Tuning a nanobody against a PqqD family chaperone

A tryptophan on a beta strand is the landmark of this site, with a partly acidic helical face beside it. The target is a lasso peptide biosynthesis chaperone of the PqqD family from Actinomycetes, and the binder is a 118-residue nanobody. All structures and shifts in binding here come from computation, and none has been measured.

Target sequence: MTVRLPEHVTLVPVPGSEEGDRPAAVLLDGRTGDYWQLNATAHLVLSALLDGASSGEAARALVDAHPEAAGRAQADVDEIVAGLTTAGLIE

Starting nanobody: EVQLQASGGGLVQPGGSLRLSCAASGIILSDLDVSWYRQAPGKQREVVATIFITGRTEYQDSVEGRFTISRDMAKNTVYLQMNSLKPEDTAVYFCNAGNEFIQHKDYWGQGTQVTVSS

Co-folded model of the target and the binder:
Amino acid sequence: MTVRLPEHVTLVPVPGSEEGDRPAAVLLDGRTGDYWQLNATAHLVLSALLDGASSGEAARALVDAHPEAAGRAQADVDEIVAGLTTAGLIE
Amino acid sequence: EVQLQASGGGLVQPGGSLRLSCAASGIILSDLDVSWYRQAPGKQREVVATIFITGRTEYQDSVEGRFTISRDMAKNTVYLQMNSLKPEDTAVYFCNAGNEFIQHKDYWGQGTQVTVSS
């Protein structure tokens, strides 16, 4: 129900991601130094979930920000959650 | 070490079928999105089919209904079943394991040649 980052994982927003060629955020594993780059969609979805949104609420937030995503929004949320979970980046 | 091995290409007549395989060691393919790409001579590499971590699939319009991507988790292998092959399907086919939304490391297999010719 509640999504949170593991103690060793830090979310770092990337300023200026509106310029198009930078990730919107980075997840850093503080134990290994490994990192993952989030695109704008993944960052929006993860931020919503960390603020307590449900999967469906995150999908609605994605559609609100990007109306063209309406047909894919819930599937994209599901893929993002699965990818983050499988990588051990959320719990 | 991570290895992806694409195989199953060959020469086939129009209307024929081939099944490509992408077998992996060193990673678990069901933990990643797996895509088949193709590149014809003089053209840019293009995505043909994707199977996502959730099991959902997507296809390029030109192959939908003819190609089927699937996976066998026990064998750590992803397949591309290609039916009703056309000369325009002639290309080198590559498999890729990665994630569209969460970029870390992408893994690519060596290509396998598919030739559709009479």
């Amino acid at each position: 129900m509640t999504v949170r980052l593991p103690e060793h994982v830090t979310l770092v927003p990337v300023p200026g991601s509106e310029e198009g060629d930078r990730p919107a955020a980075v997840l850093l594993d503080g134990r290994t130094g490994d990192y993952w780059q989030l695109n704008a969609t993944a960052h929006l979805v993860l931020s919503a979930l960390l603020d307590g949104a449900s999967s469906g609420e995150a999908a609605r937030a994605l559609v609100d920000a990007h109306p063209e995503a309406a047909g894919r929004a819930q599937a994209d949320v599901d893929e993002i959650v699965a990818g983050l979970t499988t990588a051990g980046l959320i719990e | 070490e991570v290895q992806l091995q694409a195989s199953g290409g060959g020469l086939v007549q129009p209307g024929g079928s081939l099944r490509l395989s992408c077998a992996a060691s060193g990673i678990i393919l069901s933990d990643l999105d797996v895509s088949w790409y193709r590149q014809a001579p003089g053209k840019q590499r293009e995505v043909v089919a994707t199977i996502f971590i959730t099991g959902r699939t997507e296809y390029q319009d030109s192959v939908e209904g003819r190609f089927t991507i699937s996976r066998d988790m026990a064998k750590n292998t992803v397949y591309l079943q290609m039916n009703s092959l056309k000369p325009e399907d002639t290309a080198v086919y590559f498999c890729n394991a990665g994630n569209e939304f969460i970029q870390h490391k992408d893994y690519w297999g060596q290509g396998t040649q598919v030739t559709v010719s009479s």

Numbering runs sequentially along each chain and follows no antibody scheme. At the start, the binder's CDR3 runs along the target's strand at Trp36 and Gln37 and reaches the loop residue Asn39. CDR2 covers the target's helix around Glu79, and CDR1 touches its Thr86. Each candidate is built on the current lead, initially this starting design.

1. F101Y yields a binder predicted to grip the target about as firmly as the current lead. The binder's Phe101, in CDR3, pairs its backbone with the target's Asn39 and rests against Thr41, Asp76, Glu79 and Ile80. Tyrosine adds a hydrogen bond to Asp76 but gives up the packing on Glu79, and the binder's His104 eases off the target's Asp34. Gains and losses seem to cancel, so the lead stays.

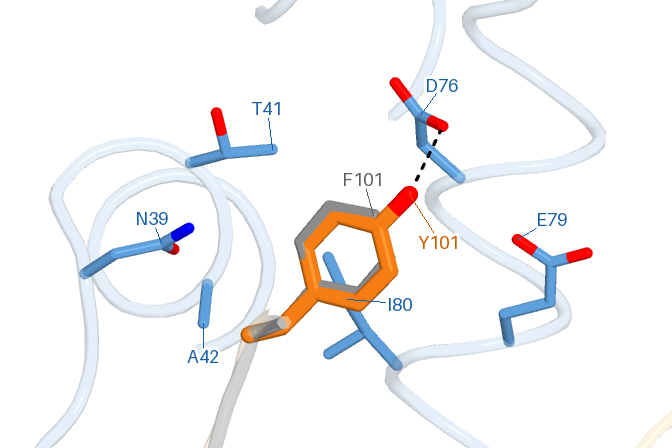
F101Y by the target's Asn39, Asp76 and Ile80, with the old side chain gray, the new one orange and target residues blue. Only one of the repeated predictions is pictured each time, with dashes for its possible hydrogen bonds; the text counts only contacts that most of the models share.

2. Versus the current lead, D31A with I102V is predicted to bind worse. The binder's Asp31 in CDR1 touches the target's Thr86, while Ile102 in CDR3 sits among its Trp36, Leu38, Ile80, Gly83 and Leu84. The candidate has no reliable pose. Shortening a side chain in that greasy patch is a plausible cost, but the changes can't be separated, and both are dropped.

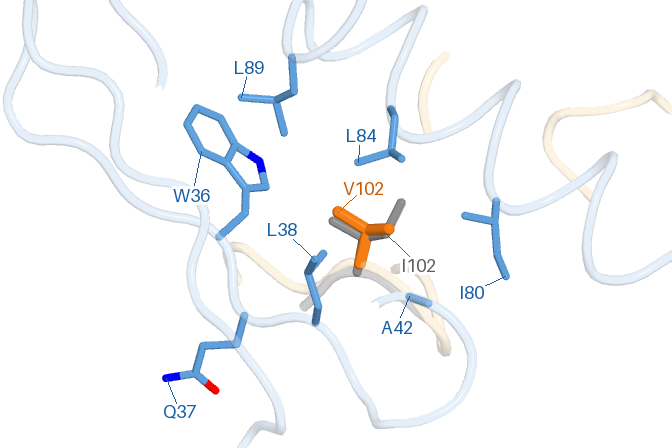
I102V with the target's Trp36, Leu38, Ile80 and Leu84.

3. For F101H, the computed verdict is an improved binder. Histidine keeps the backbone pairing with the target's Asn39 and the packing on Thr41 and Ile80, and now also hydrogen-bonds to Asn39 through its side chain. A smaller, polar ring probably suits this polar rim better than phenylalanine does. The binder's Ile53 also picks up the target's Glu79. This becomes the current lead.

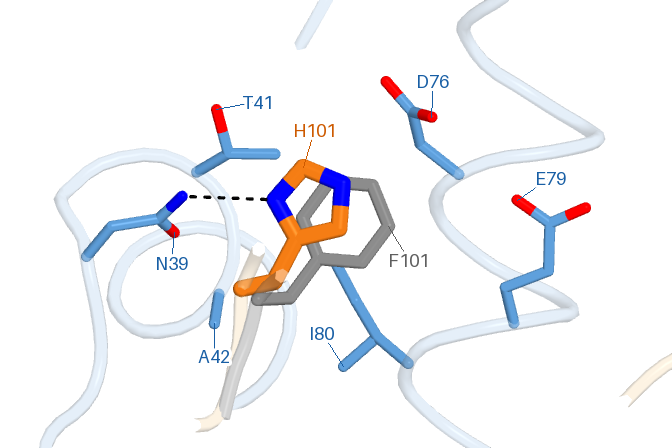
F101H with the target's Asn39, Thr41 and Ile80.

4. F52K plus Q103D gives a binder expected to hold the target more firmly than the current lead. In CDR2, Lys52 lies against the target's Glu79 as phenylalanine did, bringing a positive charge to that acid, though also near Arg72. In CDR3, Asp103 keeps glutamine's backbone bond to the target's Gln37. The binder's Thr54 loses its hydrogen bond to Glu79. This candidate can't divide the credit, and both changes carry forward.

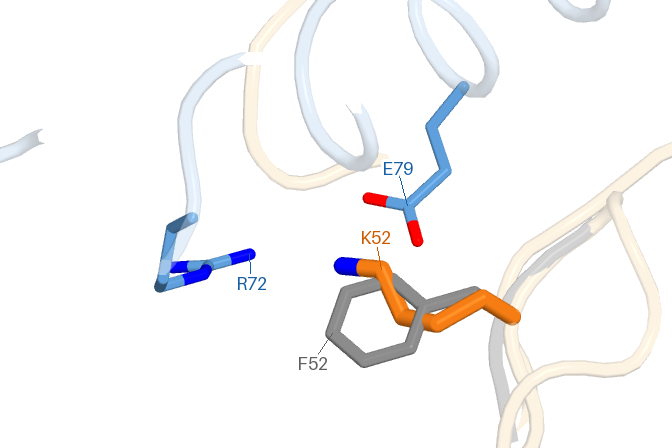
F52K with the target's Arg72 and Glu79.

5. Against the current lead, L29F is modelled as binding worse. Neither leucine nor phenylalanine at this CDR1 position makes lasting contact with the target, so the contacts don't explain it. The larger ring may disturb the loop's own packing. Leu29 stays.

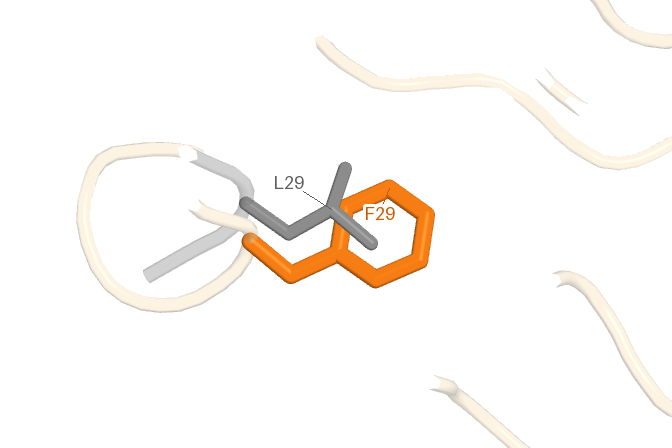
L29F, with no target residue close enough to draw.

6. The predicted verdict on I53F with H104L is a badly impaired binder. In the lead, Ile53 of CDR2 leans on the target's Glu79 and Ala82, and His104 of CDR3 lies against Trp36 while hydrogen-bonding to Asp34. Leucine cannot make that bond, and phenylalanine needs more room than isoleucine. With no dependable pose, either could be responsible, and neither is kept.

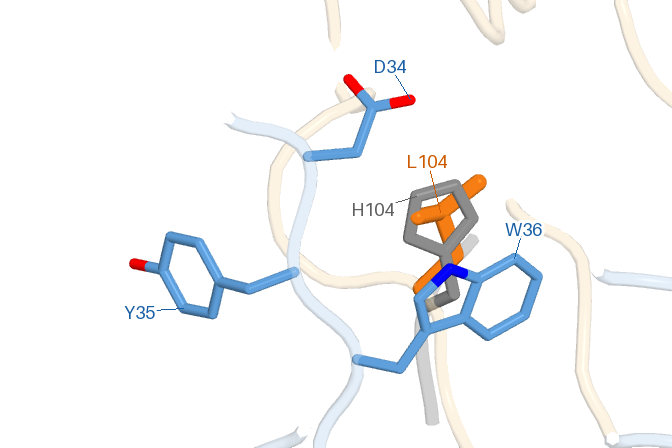
H104L with the target's Asp34, Tyr35 and Trp36.

7. H101Y produces a binder predicted to grip far less firmly than the current lead. Here the binder's His101 hydrogen-bonds to the target's Asn39 and Asp76. Tyrosine keeps the backbone pairing and bonds to Asp76 and Glu79, but loses the side-chain bond to Asn39. Phenylalanine lacks it too, which suggests that this particular bond, or histidine's compact fit, matters more than extra bonds to the acids. His101 stays.

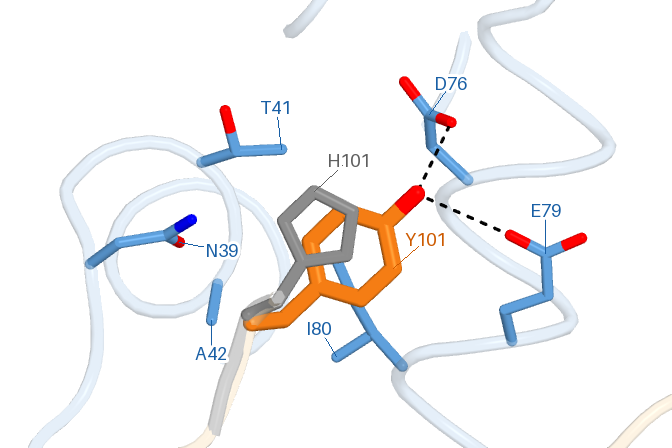
H101Y with the target's Asn39, Asp76 and Glu79.

8. Compared with the current lead, T54D is expected to bind far worse. The binder's Thr54, in CDR2, rests on the target's Asp78 and Glu79, and an aspartate there is probably repelled by them. It makes no stable contact, and its neighbors Lys52 and Ile53 lose their hold on Glu79 and Ala82 respectively. New CDR3 contacts, including a salt bridge from Lys105 to the target's Asp34, don't compensate. The change is dropped.

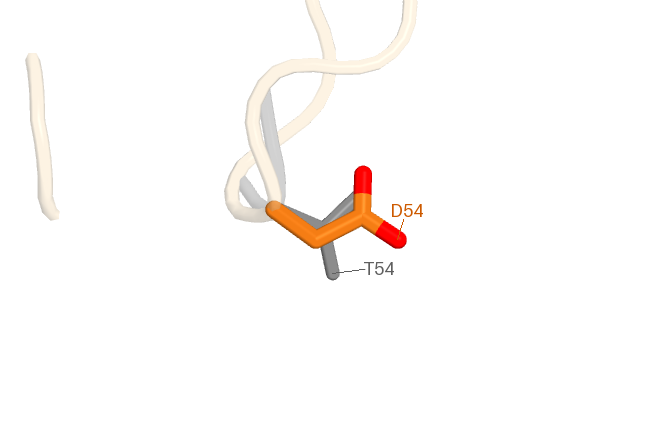
T54D, with the old binder laid onto the new pose and no target residue close enough to draw.

9. For E100F, the computed verdict is a much weaker binder. In the lead, Glu100 of CDR3 forms a salt bridge with the target's Arg72, despite lying near Asp76. Phenylalanine only grazes the target's Asn39. Losing the charge pair with little packing in return is the likely cost, so Glu100 stays.

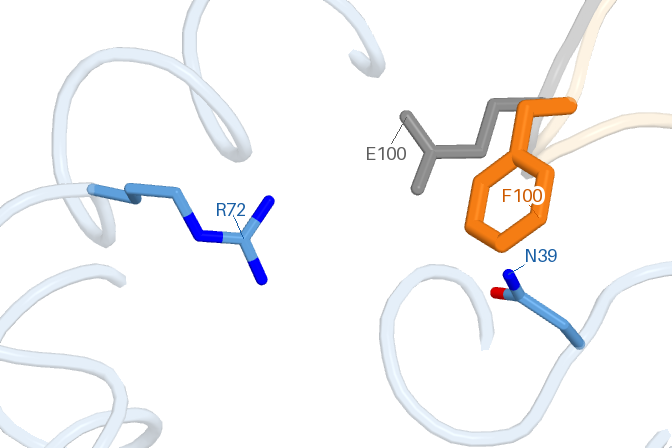
E100F with the target's Asn39 and Arg72.

10. K52R with H104N yields a binder predicted to hold less firmly than the current lead. The binder's Arg52 still lies on the target's Glu79. Asn104 stays against Trp36, but trades histidine's bond and packing at Asp34 for a hydrogen bond to the backbone of Tyr35. The lost Asp34 contact may be the cost, though arginine could contribute. Both changes are dropped.

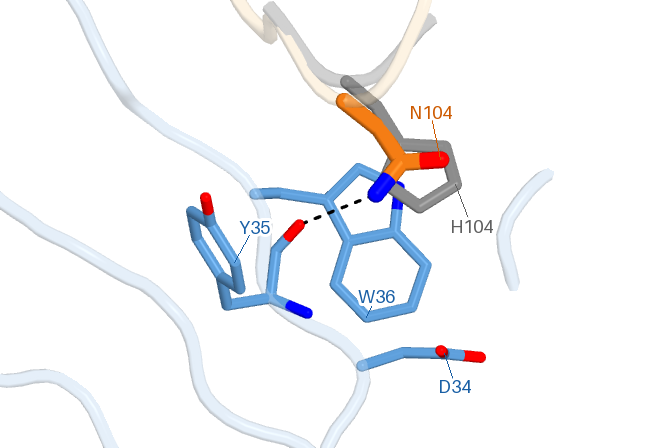
H104N with the target's Asp34, Tyr35 and Trp36.

11. Versus the current lead, N99Y is modelled as binding far worse. The binder's Asn99, in CDR3, only brushes the target's Gly83, whereas tyrosine presses against both Gly83 and Trp36. More contact sounds useful, but the binder's Glu100 now sits near the target's Glu79. The ring may be nudging the loop into a poorer position. Asn99 stays.

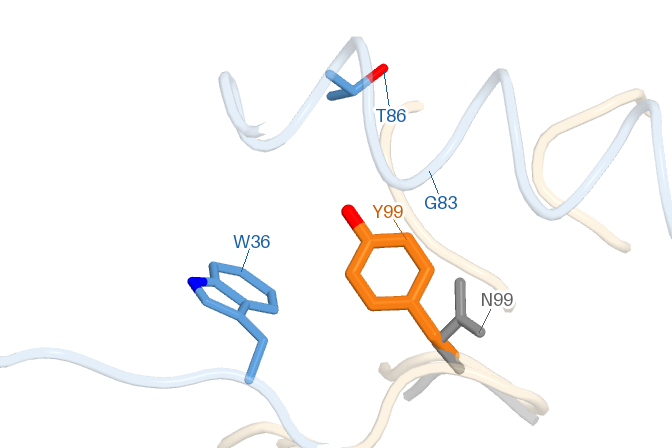
N99Y with the target's Trp36, Gly83 and Thr86.

12. The verdict predicted for R56N is a severely impaired binder. Arg56 of CDR2 lies over the target's Ala75 and forms a salt bridge with Glu79, even with Arg72 nearby. Short, neutral asparagine does neither, and the binder's Lys52 and Ile53 lose helix contacts much as they do with T54D. Arg56 appears to anchor the loop, and it is retained.

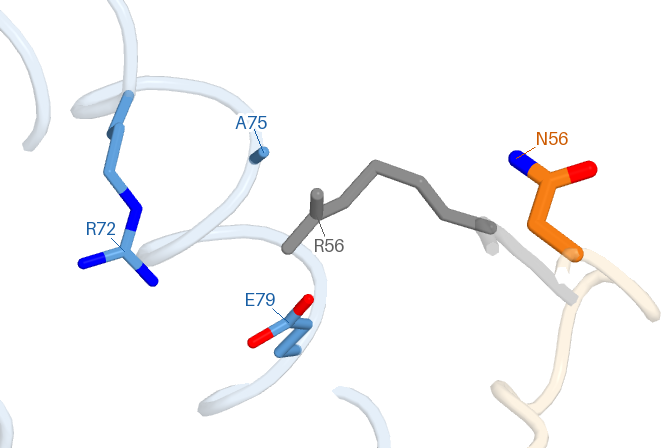
R56N with the target's Arg72, Ala75 and Glu79.

13. K52F leaves a binder expected to grip less firmly than the current lead. This reversal isolates one change from candidate 4. Phenylalanine still covers the target's Glu79, removes the like-charge approach to Arg72 and restores the hydrogen bond from the binder's Thr54 to Glu79. Those apparent gains fall short, so lysine earns its place, probably through its charge beside the acidic helix.

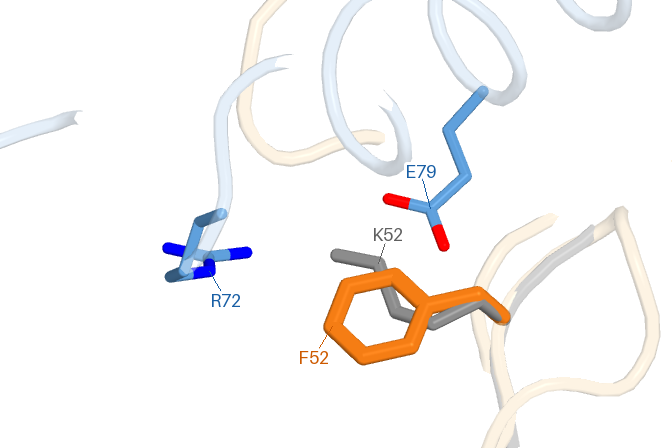
K52F with the target's Arg72 and Glu79.

14. Relative to the current lead, T54V with H101Y is predicted to bind far worse. Valine removes the binder's hydroxyl beside the target's Asp78 and Glu79, and tyrosine displaces the histidine that bonds to Asn39. No trustworthy pose emerges. H101Y is already costly alone, so this says little about valine, and neither change is kept.

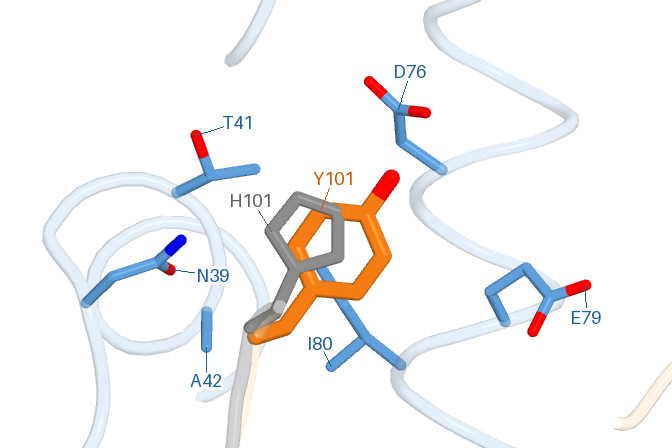
H101Y with the target's Asn39, Thr41, Asp76 and Ile80.

15. For L32Y, the computed verdict is a better binder. This CDR1 position has no consistent contact with the target as either leucine or tyrosine, so the contacts offer no explanation. Tyrosine might help support the binding loops, but that is a guess. This candidate becomes the current lead.

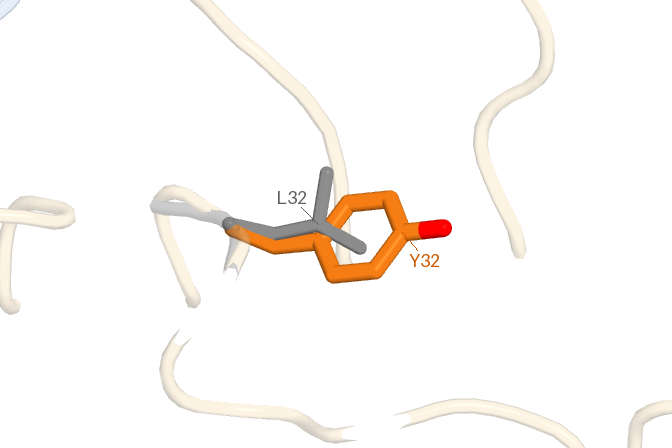
L32Y, with no target residue near enough to draw.

16. I53F yields a binder predicted to hold far less firmly than the current lead. Phenylalanine keeps isoleucine's contact with the target's Glu79 but loses Ala82, and the binder's Thr54 comes off Asp78 and Glu79. Tyr32 replaces Asp31 against the target's Thr86. The ring seems too bulky to let CDR2 lie flat, which could also account for candidate 6. Ile53 stays.

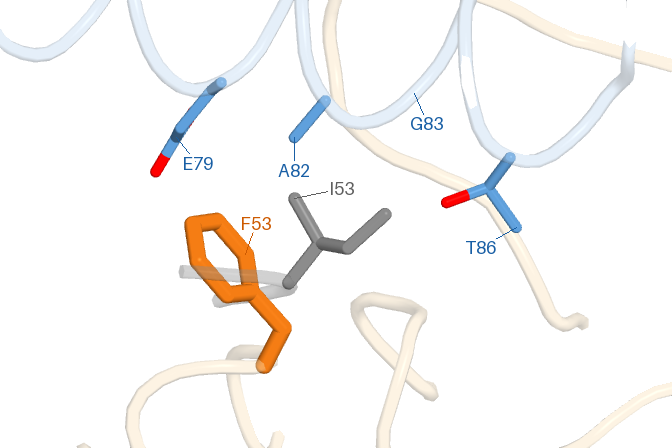
I53F with the target's Glu79, Ala82, Gly83 and Thr86.

17. Versus the current lead, E100D is expected to bind worse. The binder's Asp100 keeps the negative charge but loses the salt bridge to the target's Arg72, making a backbone hydrogen bond to Asn39 instead. Taken with E100F, this suggests the position needs both charge and reach. Glu100 stays.

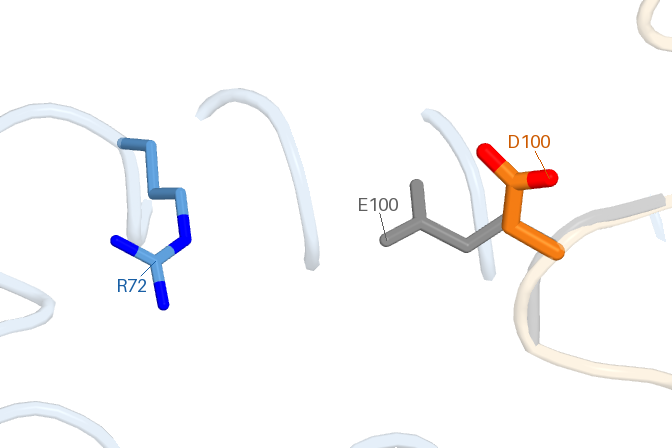
E100D with the target's Arg72.

18. The predicted verdict on T54V with I102V is a greatly impaired binder. The binder's Val54 keeps the target's Glu79 but loses Asp78, while Val102 keeps Trp36, Leu38 and Leu84 but loses Gly83. The binder's Ile53 and Arg56 also lose their packing on the helix. Both loops seem to seat less well, though neither valine is tried alone. Both changes are dropped.

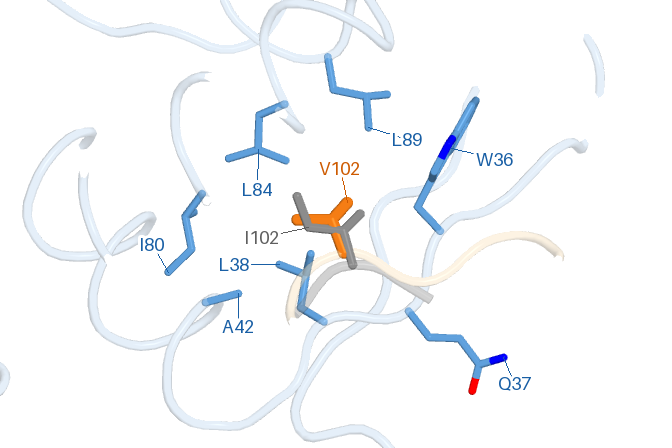
I102V with the target's Trp36, Leu38, Ile80 and Leu84.

The best design overall is candidate 15, carrying L32Y, F52K, F101H and Q103D. It is predicted to bind far better than the start, with a confidently modelled interface.

Final nanobody: EVQLQASGGGLVQPGGSLRLSCAASGIILSDYDVSWYRQAPGKQREVVATIKITGRTEYQDSVEGRFTISRDMAKNTVYLQMNSLKPEDTAVYFCNAGNEHIDHKDYWGQGTQVTVSS

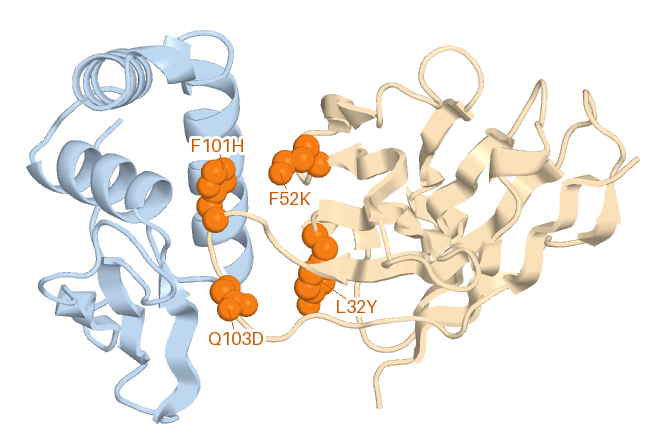
The whole final complex, with the target pale blue, the binder pale orange and side chains that differ from the start as orange spheres.

So what does this target want? Along its strand and adjoining loop, the predictions favor backbone pairing from binder positions 101 and 103 to Asn39 and Gln37, with histidine at 101 adding a side-chain bond to Asn39. They also favor keeping Ile102 in the hydrophobic patch of Trp36, Leu38 and Leu84, and His104 against Asp34 and Trp36, although those two are only changed alongside other residues. Asp103 is carried along without a demonstrated benefit of its own.

Along the helix, the predictions favor positive Lys52 and Arg56 by the target's Glu79, a modest hydrophobic Ile53 on Ala82, and a small, neutral Thr54 over Asp78 and Glu79. The target's Arg72 pairs with the binder's Glu58 and Glu100, and at 100 glutamate's length appears to count. Tyr32 is favored without steady contact.

They argue against an acid at binder position 54, a short neutral residue at 56, a shorter acid at 100, and large aromatic rings at 29, 52, 53, 99, 100 or 101, even where a ring adds contact.